# Edits to an antibody Fv against riboflavin kinase

The starting design was an antibody Fv whose VH and VL loops sat across a helix and neighbouring loops of riboflavin kinase from Methanobacteriales. All structures and changes in binding described here were computed, not measured.

Target sequence: MRLNGEVTTGLGKAAFFLSQDFYVENFIANCGFKPFPGTLNVIVDDKYLKEINEVKDNCENIIEPDEGFGAVKYIKAVLNDEINGAIVFPAKTQHTENYLEFIAEAKLRDELNLEDGDTVTIEF

Starting design: VH: QITLKESGPTLVKPTQTLTLTCTFSGFSADSDDELLSWIRQPPGKALEWLASIGDEYVKNNNPSLKSRLTVTKDTSKNQVVLTMTNMDPVDTATYYCARIDLEGGDSRAFDIWGQGTLVTVSS VL: DIQMTQSPSSLSTSVGDRVTITCRASQDVDEFLAWYQQKPGKAPKLLIYAADKLQSGVASRFSGSGSGTDFTFTISSLQPEDVATYFCQQGDSFTFTFGQGTKLEIK

Here is the predicted structure of the unmutated complex.
């Protein structure tokens, strides 16, 4: 699936979530990178929501819950045809009707010189 | 509107376990929008972060003190509790409860502090 | 463990003067650097977060700049009520380290 969306302000909650050793170790093991403790948040058009929900519902890439840590579904993805990372769907998250959370090893705003409102493309 | 208040003993003996309580108000105990933290300041010295807790299962501890610290959240009482084992005179400090706002922006800074409580560790 | 080195350790200057305090991190902390004011017997007060953002309710004479490892805190025109200790704090990866502080006095 390939979609376009706009960069928006990330939540401090997502950054704190990604700072936890449990999730860091799992992303290293399962995705091969240590995530930067923060997400690139992307607002997408409503036309993508049905497909996104189908991909999420059928996703078998799961960090299983353990010792109070919630499950996280993830899908490896490519940002702007150049940055390898993942889309994450935490069990405990805001409903993201139009929001996708993208993680990578690098701080993507700095790496790609992104600001709120900039258009990005995600392929997964 | 959001308030934090530390409570607990002001004097403990070496080797004893310290238990401090931070009572909070102005947000739901079930909220995951608040990162509550324990920070201490020895007299005349720098602040030292001890531990943070988001919800009752998601927490960080200072690695140098990890084996001595337990932090828990009691949602029924609007409390966060710090337990610190094997107290020593070097642990004499003012202990603060402080908050990072996790809603909206990513500040990673403590915008609300309790008044602090002095804990003296002495024979 | 990320160490924060603050300079100077103390400063004595006059009302109306510009005050500059620096903070150096031992590792890249991006913009996750905060500045606090602490008066004797009081809890710290947040002034600046994310290197350069003014906390709500804080006077505009306070400012911050920098990113990565080198950060600067400025008081554009020192006021009598600004006598305090000032310190930085990094929050990268949600582990927190504080500078040792700069004691600011008025001549």
């Amino acid at each position: 699936m390939r979609l376009n969306g706009e960069v928006t302000t990330g939540l401090g909650k997502a950054a704190f979530f990604l700072s936890q050793d449990f999730y860091v170790e799992n992303f290293i093991a399962n995705c091969g990178f240590k995530p930067f403790p923060g997400t690139l948040n992307v607002i997408v058009d409503d036309k993508y929501l049905k497909e996104i929900n189908e991909v999420k519902d059928n996703c078998e890439n799961i960090i299983e819950p353990d010792e109070g840590f919630g499950a996280v579904k993830y899908i490896k993805a490519v940002l702007n045809d150049e940055i390898n990372g993942a889309i994450v769907f935490p069990a405990k998250t805001q409903h993201t009707e139009n929001y996708l959370e993208f993680i990578a090893e690098a701080k993507l705003r700095d790496e790609l010189n992104l600001e709120d409102g900039d258009t990005v493309t995600i392929e997964f | 509107q959001i308030t934090l208040k530390e409570s607990g003993p002001t004097l403990v003996k070496p080797t004893q376990t310290l238990t401090l309580t931070c009572t909070f108000s102005g947000f739901s105990a079930d909220s995951d929008d608040e990162l509550l933290s324990w920070i201490r300041q020895p007299p005349g010295k720098a602040l030292e972060w001890l531990a943070s807790i988001g919800d009752e299962y998601v927490k960080n501890n200072n690695p140098s003190l990890k084996s001595r610290l337990t932090v828990t959240k009691d949602t029924s009482k609007n409390q966060v509790v710090l337990t610190m084992t094997n107290m020593d005179p070097v642990d004499t400090a003012t202990y603060y409860c402080a908050r990072i706002d996790l809603e909206g922006g990513d500040s990673r800074a403590f915008d609300i502090w309790g008044q602090g409580t002095l804990v003296t560790v002495s024979s | 463990d990320i160490q924060m080195t603050q300079s100077p350790s103390s400063l004595s200057t006059s009302v109306g003067d510009r005050v500059t305090i620096t903070c150096r991190a031992s590792q890249d902390v991006d913009e996750f650097l905060a500045w606090y004011q602490q008066k004797p017997g009081k809890a710290p007060k947040l002034l600046i977060y994310a290197a350069d953002k003014l906390q709500s309710g804080v006077a505009s004479r306070f400012s911050g700049s920098g990113s990565g490892t080198d950060f600067t805190f400025t008081i554009s025109s020192l006021q009598p009520e600004d006598v305090a200790t000032y310190f930085c704090q990094q929050g990268d990866s949600f582990t927190f380290t504080f500078g040792q502080g700069t004691k600011l006095e008025i001549k």

Numbering runs sequentially along each chain rather than following an antibody scheme. Binder residues are marked VH or VL, and unmarked residues belong to the target.

On the helix, Phe16 was surrounded by VH Leu35, VH Val58, VH Leu102 and VL Phe94, while Lys13 formed salt bridges with VH Asp32 and VH Asp33. Along the target's loops, VH Arg108 hydrogen-bonded to the Pro37 backbone and VL Glu31 paired with Lys107. Each trial edited the best design so far, called the parent.

Trial 1. Benchmarked against the parent, VH L102W ranked about equally for predicted binding. Tryptophan in CDR-H3 still covered Gly12, Lys13 and Phe16, but the pose shifted and the backbone hydrogen bonds to Gly12 and Lys13 disappeared. New packing by VH Val58 may have compensated. The parent was kept.

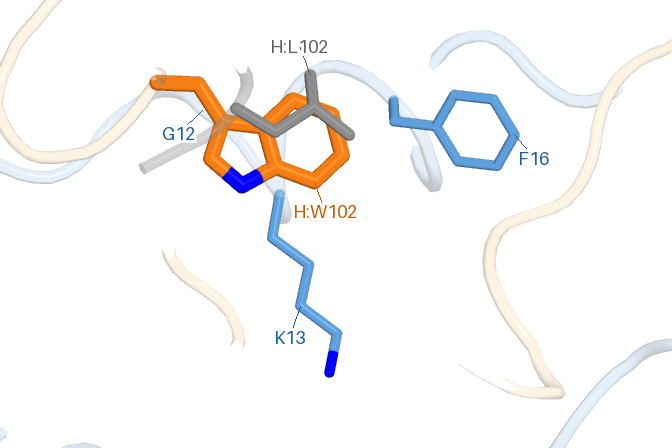
VH L102W beside Gly12, Lys13 and Phe16, with the old side chain gray, the new one orange and target residues blue. Only one of the repeated predictions is pictured each time, with dashes for its possible hydrogen bonds; a bond that most other predictions lack is treated as absent in the text.

Trial 2. The predicted outcome of VH N60A was no real change in binding. Alanine in CDR-H2 could not keep the asparagine's hydrogen bond to Gln20, and VH Asp55 lost its salt bridge to Lys92. Neither contact seemed to contribute much, and the parent stood.

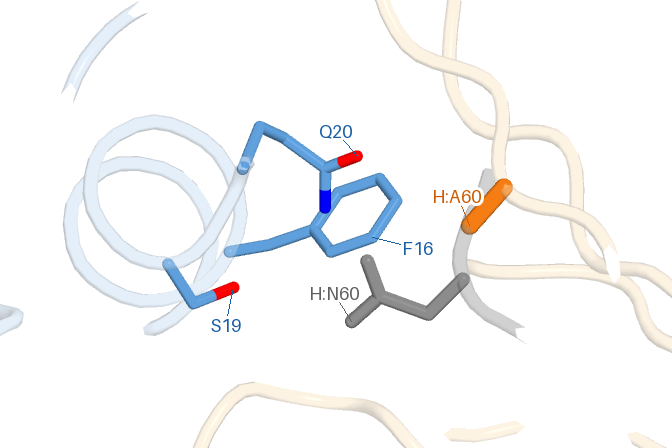
VH N60A with target Phe16, Ser19 and Gln20.

Trial 3. For VH R108K, the interface was predicted to bind worse. Lysine preserved the charge in CDR-H3 but lacked the guanidinium group of the arginine that had bonded to the Pro37 backbone. The variant could not be placed reliably, so a structural explanation remained tentative. Arginine stayed.

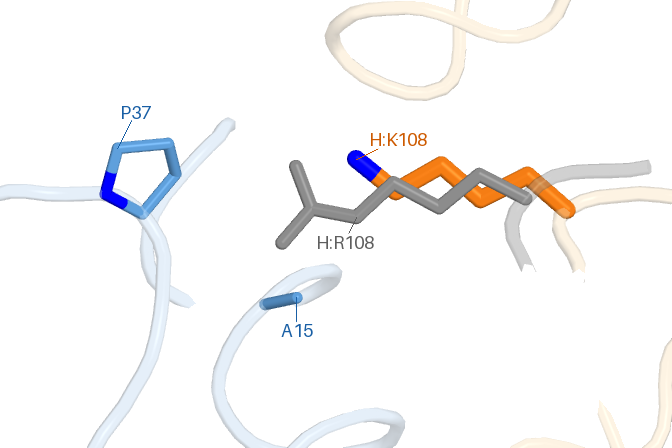
VH R108K with target Ala15 and Pro37.

Trial 4. Here VH Y57F kept predicted binding about steady. The CDR-H2 ring still lay against Gly68 and now also met Glu67, suggesting that the tyrosine hydroxyl was dispensable. The edit was not adopted.

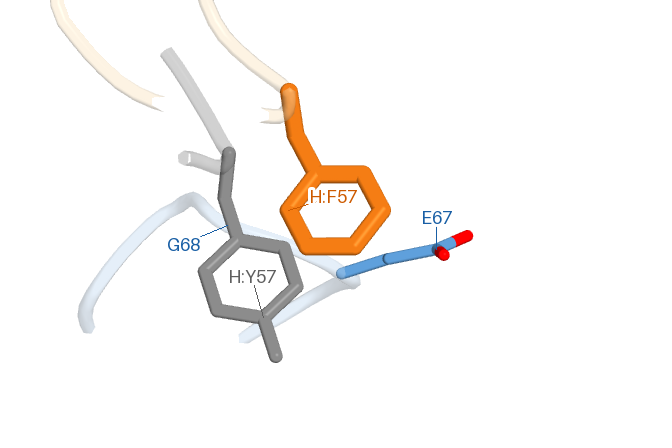
VH Y57F with target Glu67 and Gly68.

Trial 5. With VH G54L, modelled engagement with the target intensified. Glycine in CDR-H2 had only grazed Phe16, whereas leucine packed against both Phe16 and Phe17. VH Val58 also gained Phe17 and Gly68 while leaving Gln20. Covering the two aromatic rings probably outweighed the lost salt bridge between VH Asp55 and Lys92. This variant became the parent.

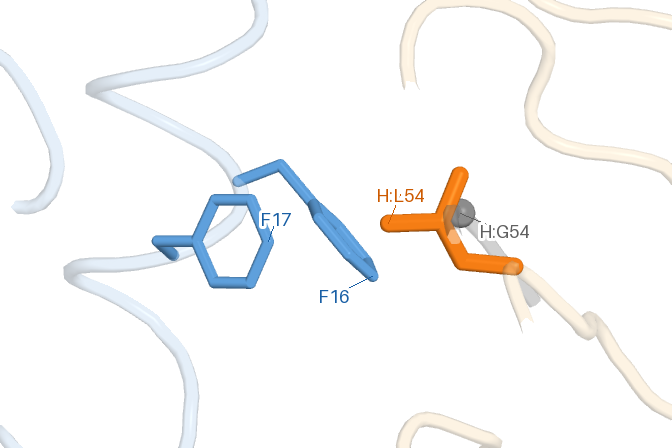
VH G54L with target Phe16 and Phe17.

Trial 6. Under VL D92L, predicted binding was better. The CDR-L3 aspartate had made no lasting target contact, but leucine settled against Phe36 and Pro37, a nonpolar patch that presumably suited it better than a carboxylate. VL Asp30 also gained a salt bridge to Lys107. The edit was carried forward.

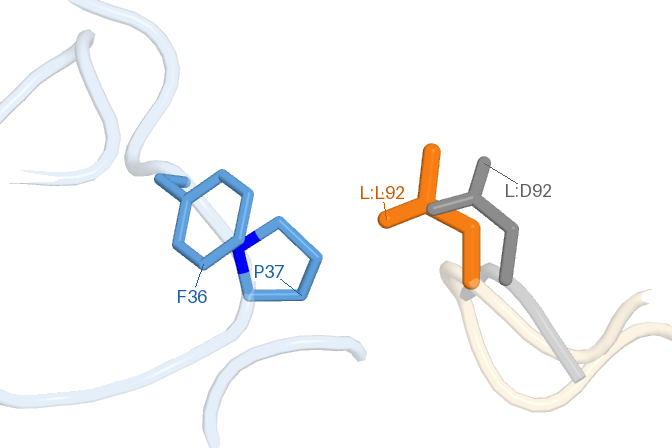
VL D92L with target Phe36 and Pro37.

Trial 7. Compared with the parent, VH R108Y ranked far lower for predicted binding. Tyrosine lost the hydrogen bond to Pro37 and found no stable replacement. VH Asp106 also left Gly12, and VL Leu92 left Phe36 and Pro37, suggesting that arginine supported the surrounding packing. The edit was dropped.

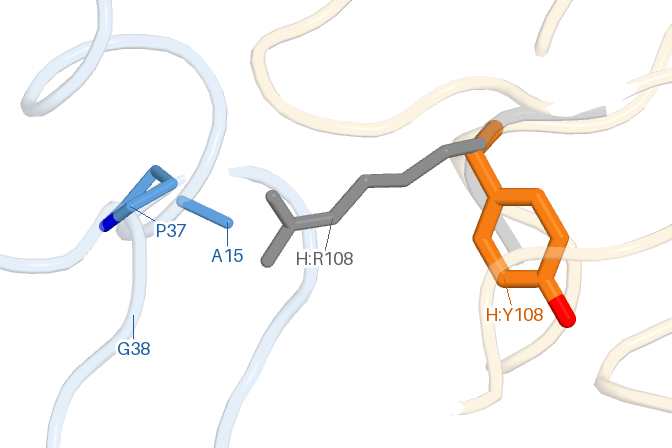
VH R108Y with target Ala15, Pro37 and Gly38.

Trial 8. The computed outcome of VH L102P was a loss of binding. Leucine had covered Gly12, Lys13 and Phe16 and made a backbone hydrogen bond with Lys13. In a shifted pose, proline merely brushed Gly10 and Leu11. Since tryptophan had given up the backbone bonds without penalty, lost packing or proline's rigidity was the likelier cause. Leucine stayed.

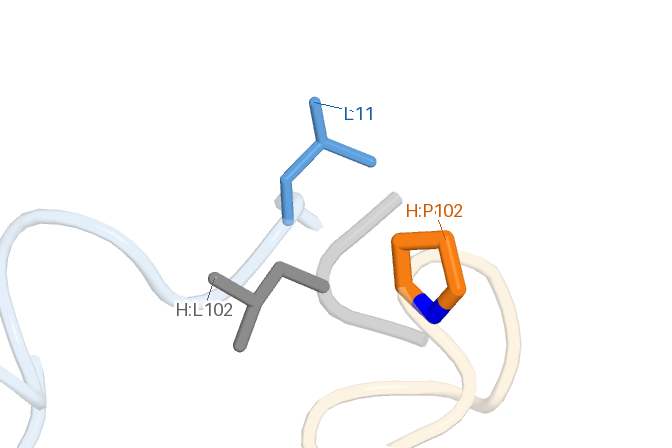
VH L102P near target Leu11, with the old binder laid onto the new pose.

Trial 9. For VL D30Y, the interface was predicted to bind better. Tyrosine in CDR-L1 kept the contacts with Phe36 and Lys107, giving up both the salt bridge to Lys107 and an unfavorable like-charge approach to Asp110. VL Phe32 gained contact with Lys107, although VL Glu31 now lay near Asp110. Broader aromatic packing may have tipped the balance. This variant became the parent.

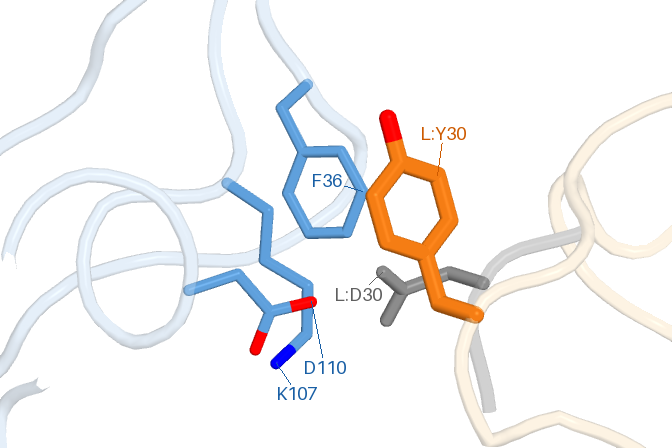
VL D30Y with target Phe36, Lys107 and Asp110.

Trial 10. Here VL E31K sharply lowered predicted binding. The CDR-L1 glutamate had formed a salt bridge with Lys107, while lysine held no consistent contact. Reversing the charge probably turned attraction into repulsion, which cost more than removing a negative charge near Asp110 could repay. Glutamate was retained.

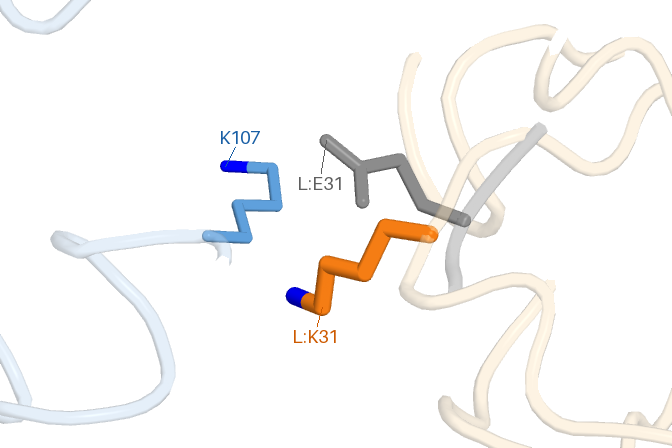
VL E31K with target Lys107.

Trial 11. With VL L92K, modelled engagement weakened. Leucine had rested on Pro37, which lysine scarcely reached. Like the original aspartate, this charged side chain seemed a poor match for the nonpolar patch. The parent was kept.

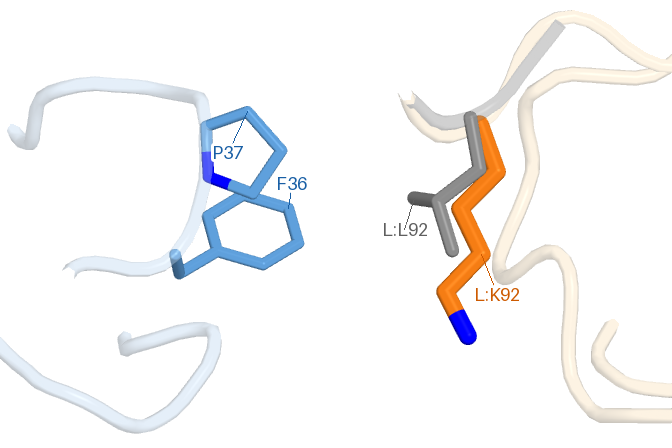
VL L92K with target Phe36 and Pro37.

Trial 12. Under VH L102F, predicted binding was essentially unaffected. Phenylalanine kept the packing against Lys13 and Phe16 and added Gly12, while the backbone hydrogen bond moved from Lys13 to Gly12. As with tryptophan, extra hydrophobic bulk appeared to be tolerated without benefit, so leucine remained.

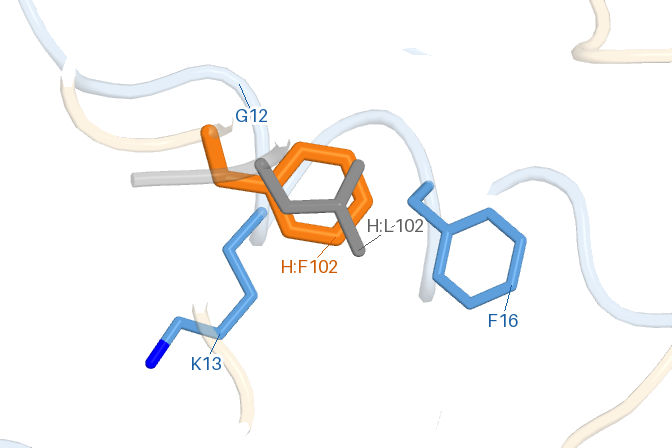
VH L102F with target Gly12, Lys13 and Phe16.

Trial 13. Set against the parent, VL F94T ranked far lower for predicted binding. The CDR-L3 ring had covered Ala15 and Phe16, but threonine kept only Phe16. The pose moved, and VH Leu54, VH Tyr57 and VH Val58 each lost a contact, although VH Tyr57 picked up Lys92. The ring probably helped seat both chains, and it was retained.

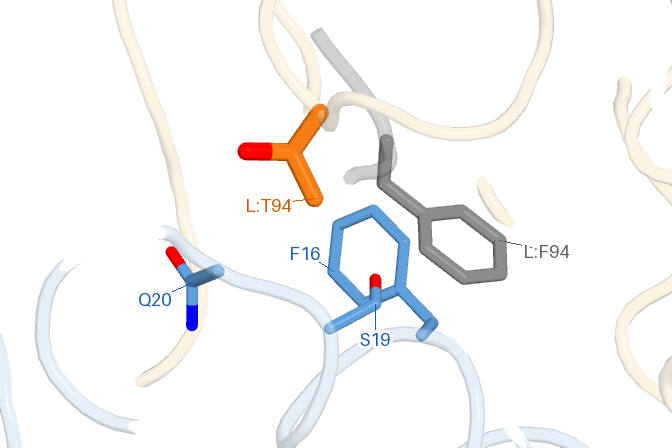
VL F94T with target Phe16, Ser19 and Gln20, the old binder laid onto the new pose.

Trial 14. The predicted outcome of VH D33S was little change in binding. In CDR-H1, the salt bridge to Lys13 became a hydrogen bond. VH Glu103 formed its own salt bridge with that lysine, plausibly making up the difference. The parent stood.

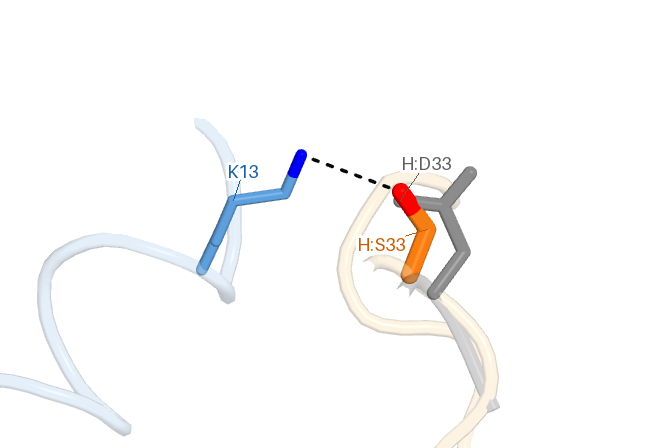
VH D33S with target Lys13.

Trial 15. For VH L35Q, the modelled interface bound worse. Glutamine in CDR-H1 touched Phe16 as leucine had, and VH Val58 traded Gly68 for Gln20, so the contacts did not clearly explain the loss. Burying a polar amide beside the ring may have been costly. The edit was dropped.

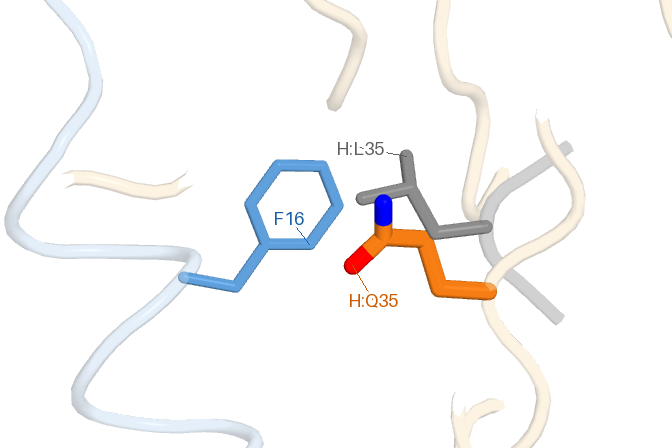
VH L35Q with target Phe16.

Trial 16. Here VL Y30R greatly lowered predicted binding. Arginine met Phe36 and Lys107 as tyrosine had, so contacts alone did not account for the result. Placing a positive charge beside Lys107 was a plausible cause. Tyrosine stayed.

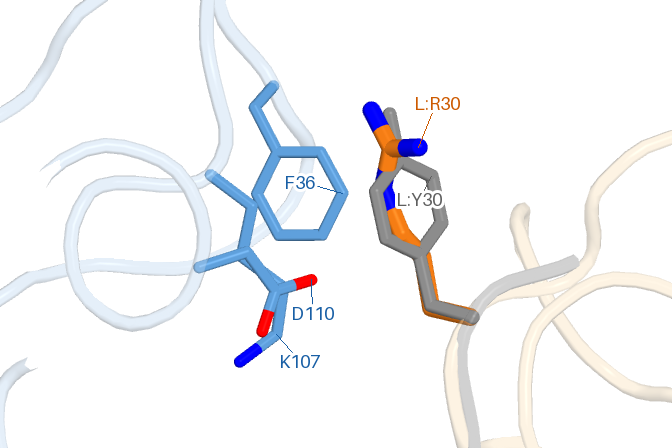
VL Y30R with target Phe36, Lys107 and Asp110.

The best design overall came from trial 9 and carried VH G54L with VL D30Y/D92L. It ranked far above the start for predicted binding, and its interface was modelled with confidence.

Final design: VH: QITLKESGPTLVKPTQTLTLTCTFSGFSADSDDELLSWIRQPPGKALEWLASILDEYVKNNNPSLKSRLTVTKDTSKNQVVLTMTNMDPVDTATYYCARIDLEGGDSRAFDIWGQGTLVTVSS VL: DIQMTQSPSSLSTSVGDRVTITCRASQDVYEFLAWYQQKPGKAPKLLIYAADKLQSGVASRFSGSGSGTDFTFTISSLQPEDVATYFCQQGLSFTFTFGQGTKLEIK

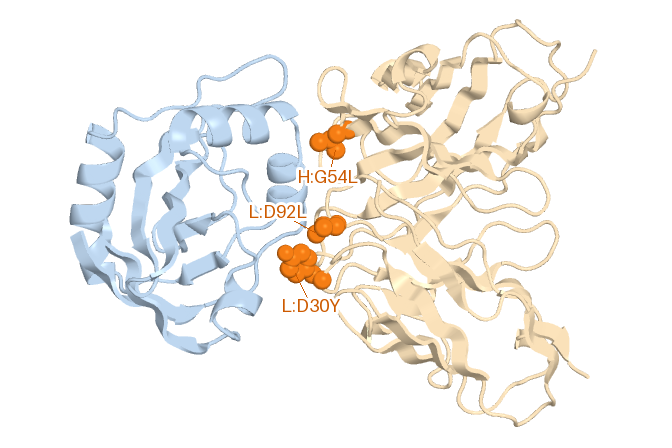
The final complex, with the target pale blue, the binder pale orange and side chains that differ from the start as orange spheres.

The predictions favored a binder that enclosed Phe16 and its helical neighbours in hydrophobic side chains: leucine at VH 35 and VH 54, phenylalanine at VL 94, and leucine or an aromatic residue at VH 102. Around Phe36, Pro37 and Lys107, they favored leucine at VL 92 and tyrosine at VL 30 for packing, arginine at VH 108 for the backbone hydrogen bond, and glutamate at VL 31 for the salt bridge. VH 33, VH 57 and VH 60 each tolerated the one substitution tried.

The same predictions argued against positive charge at VL 30 or VL 31, either charge at VL 92, polar replacements at VH 35 or VL 94, and proline at VH 102. They also disfavored replacing VH Arg108, even with lysine.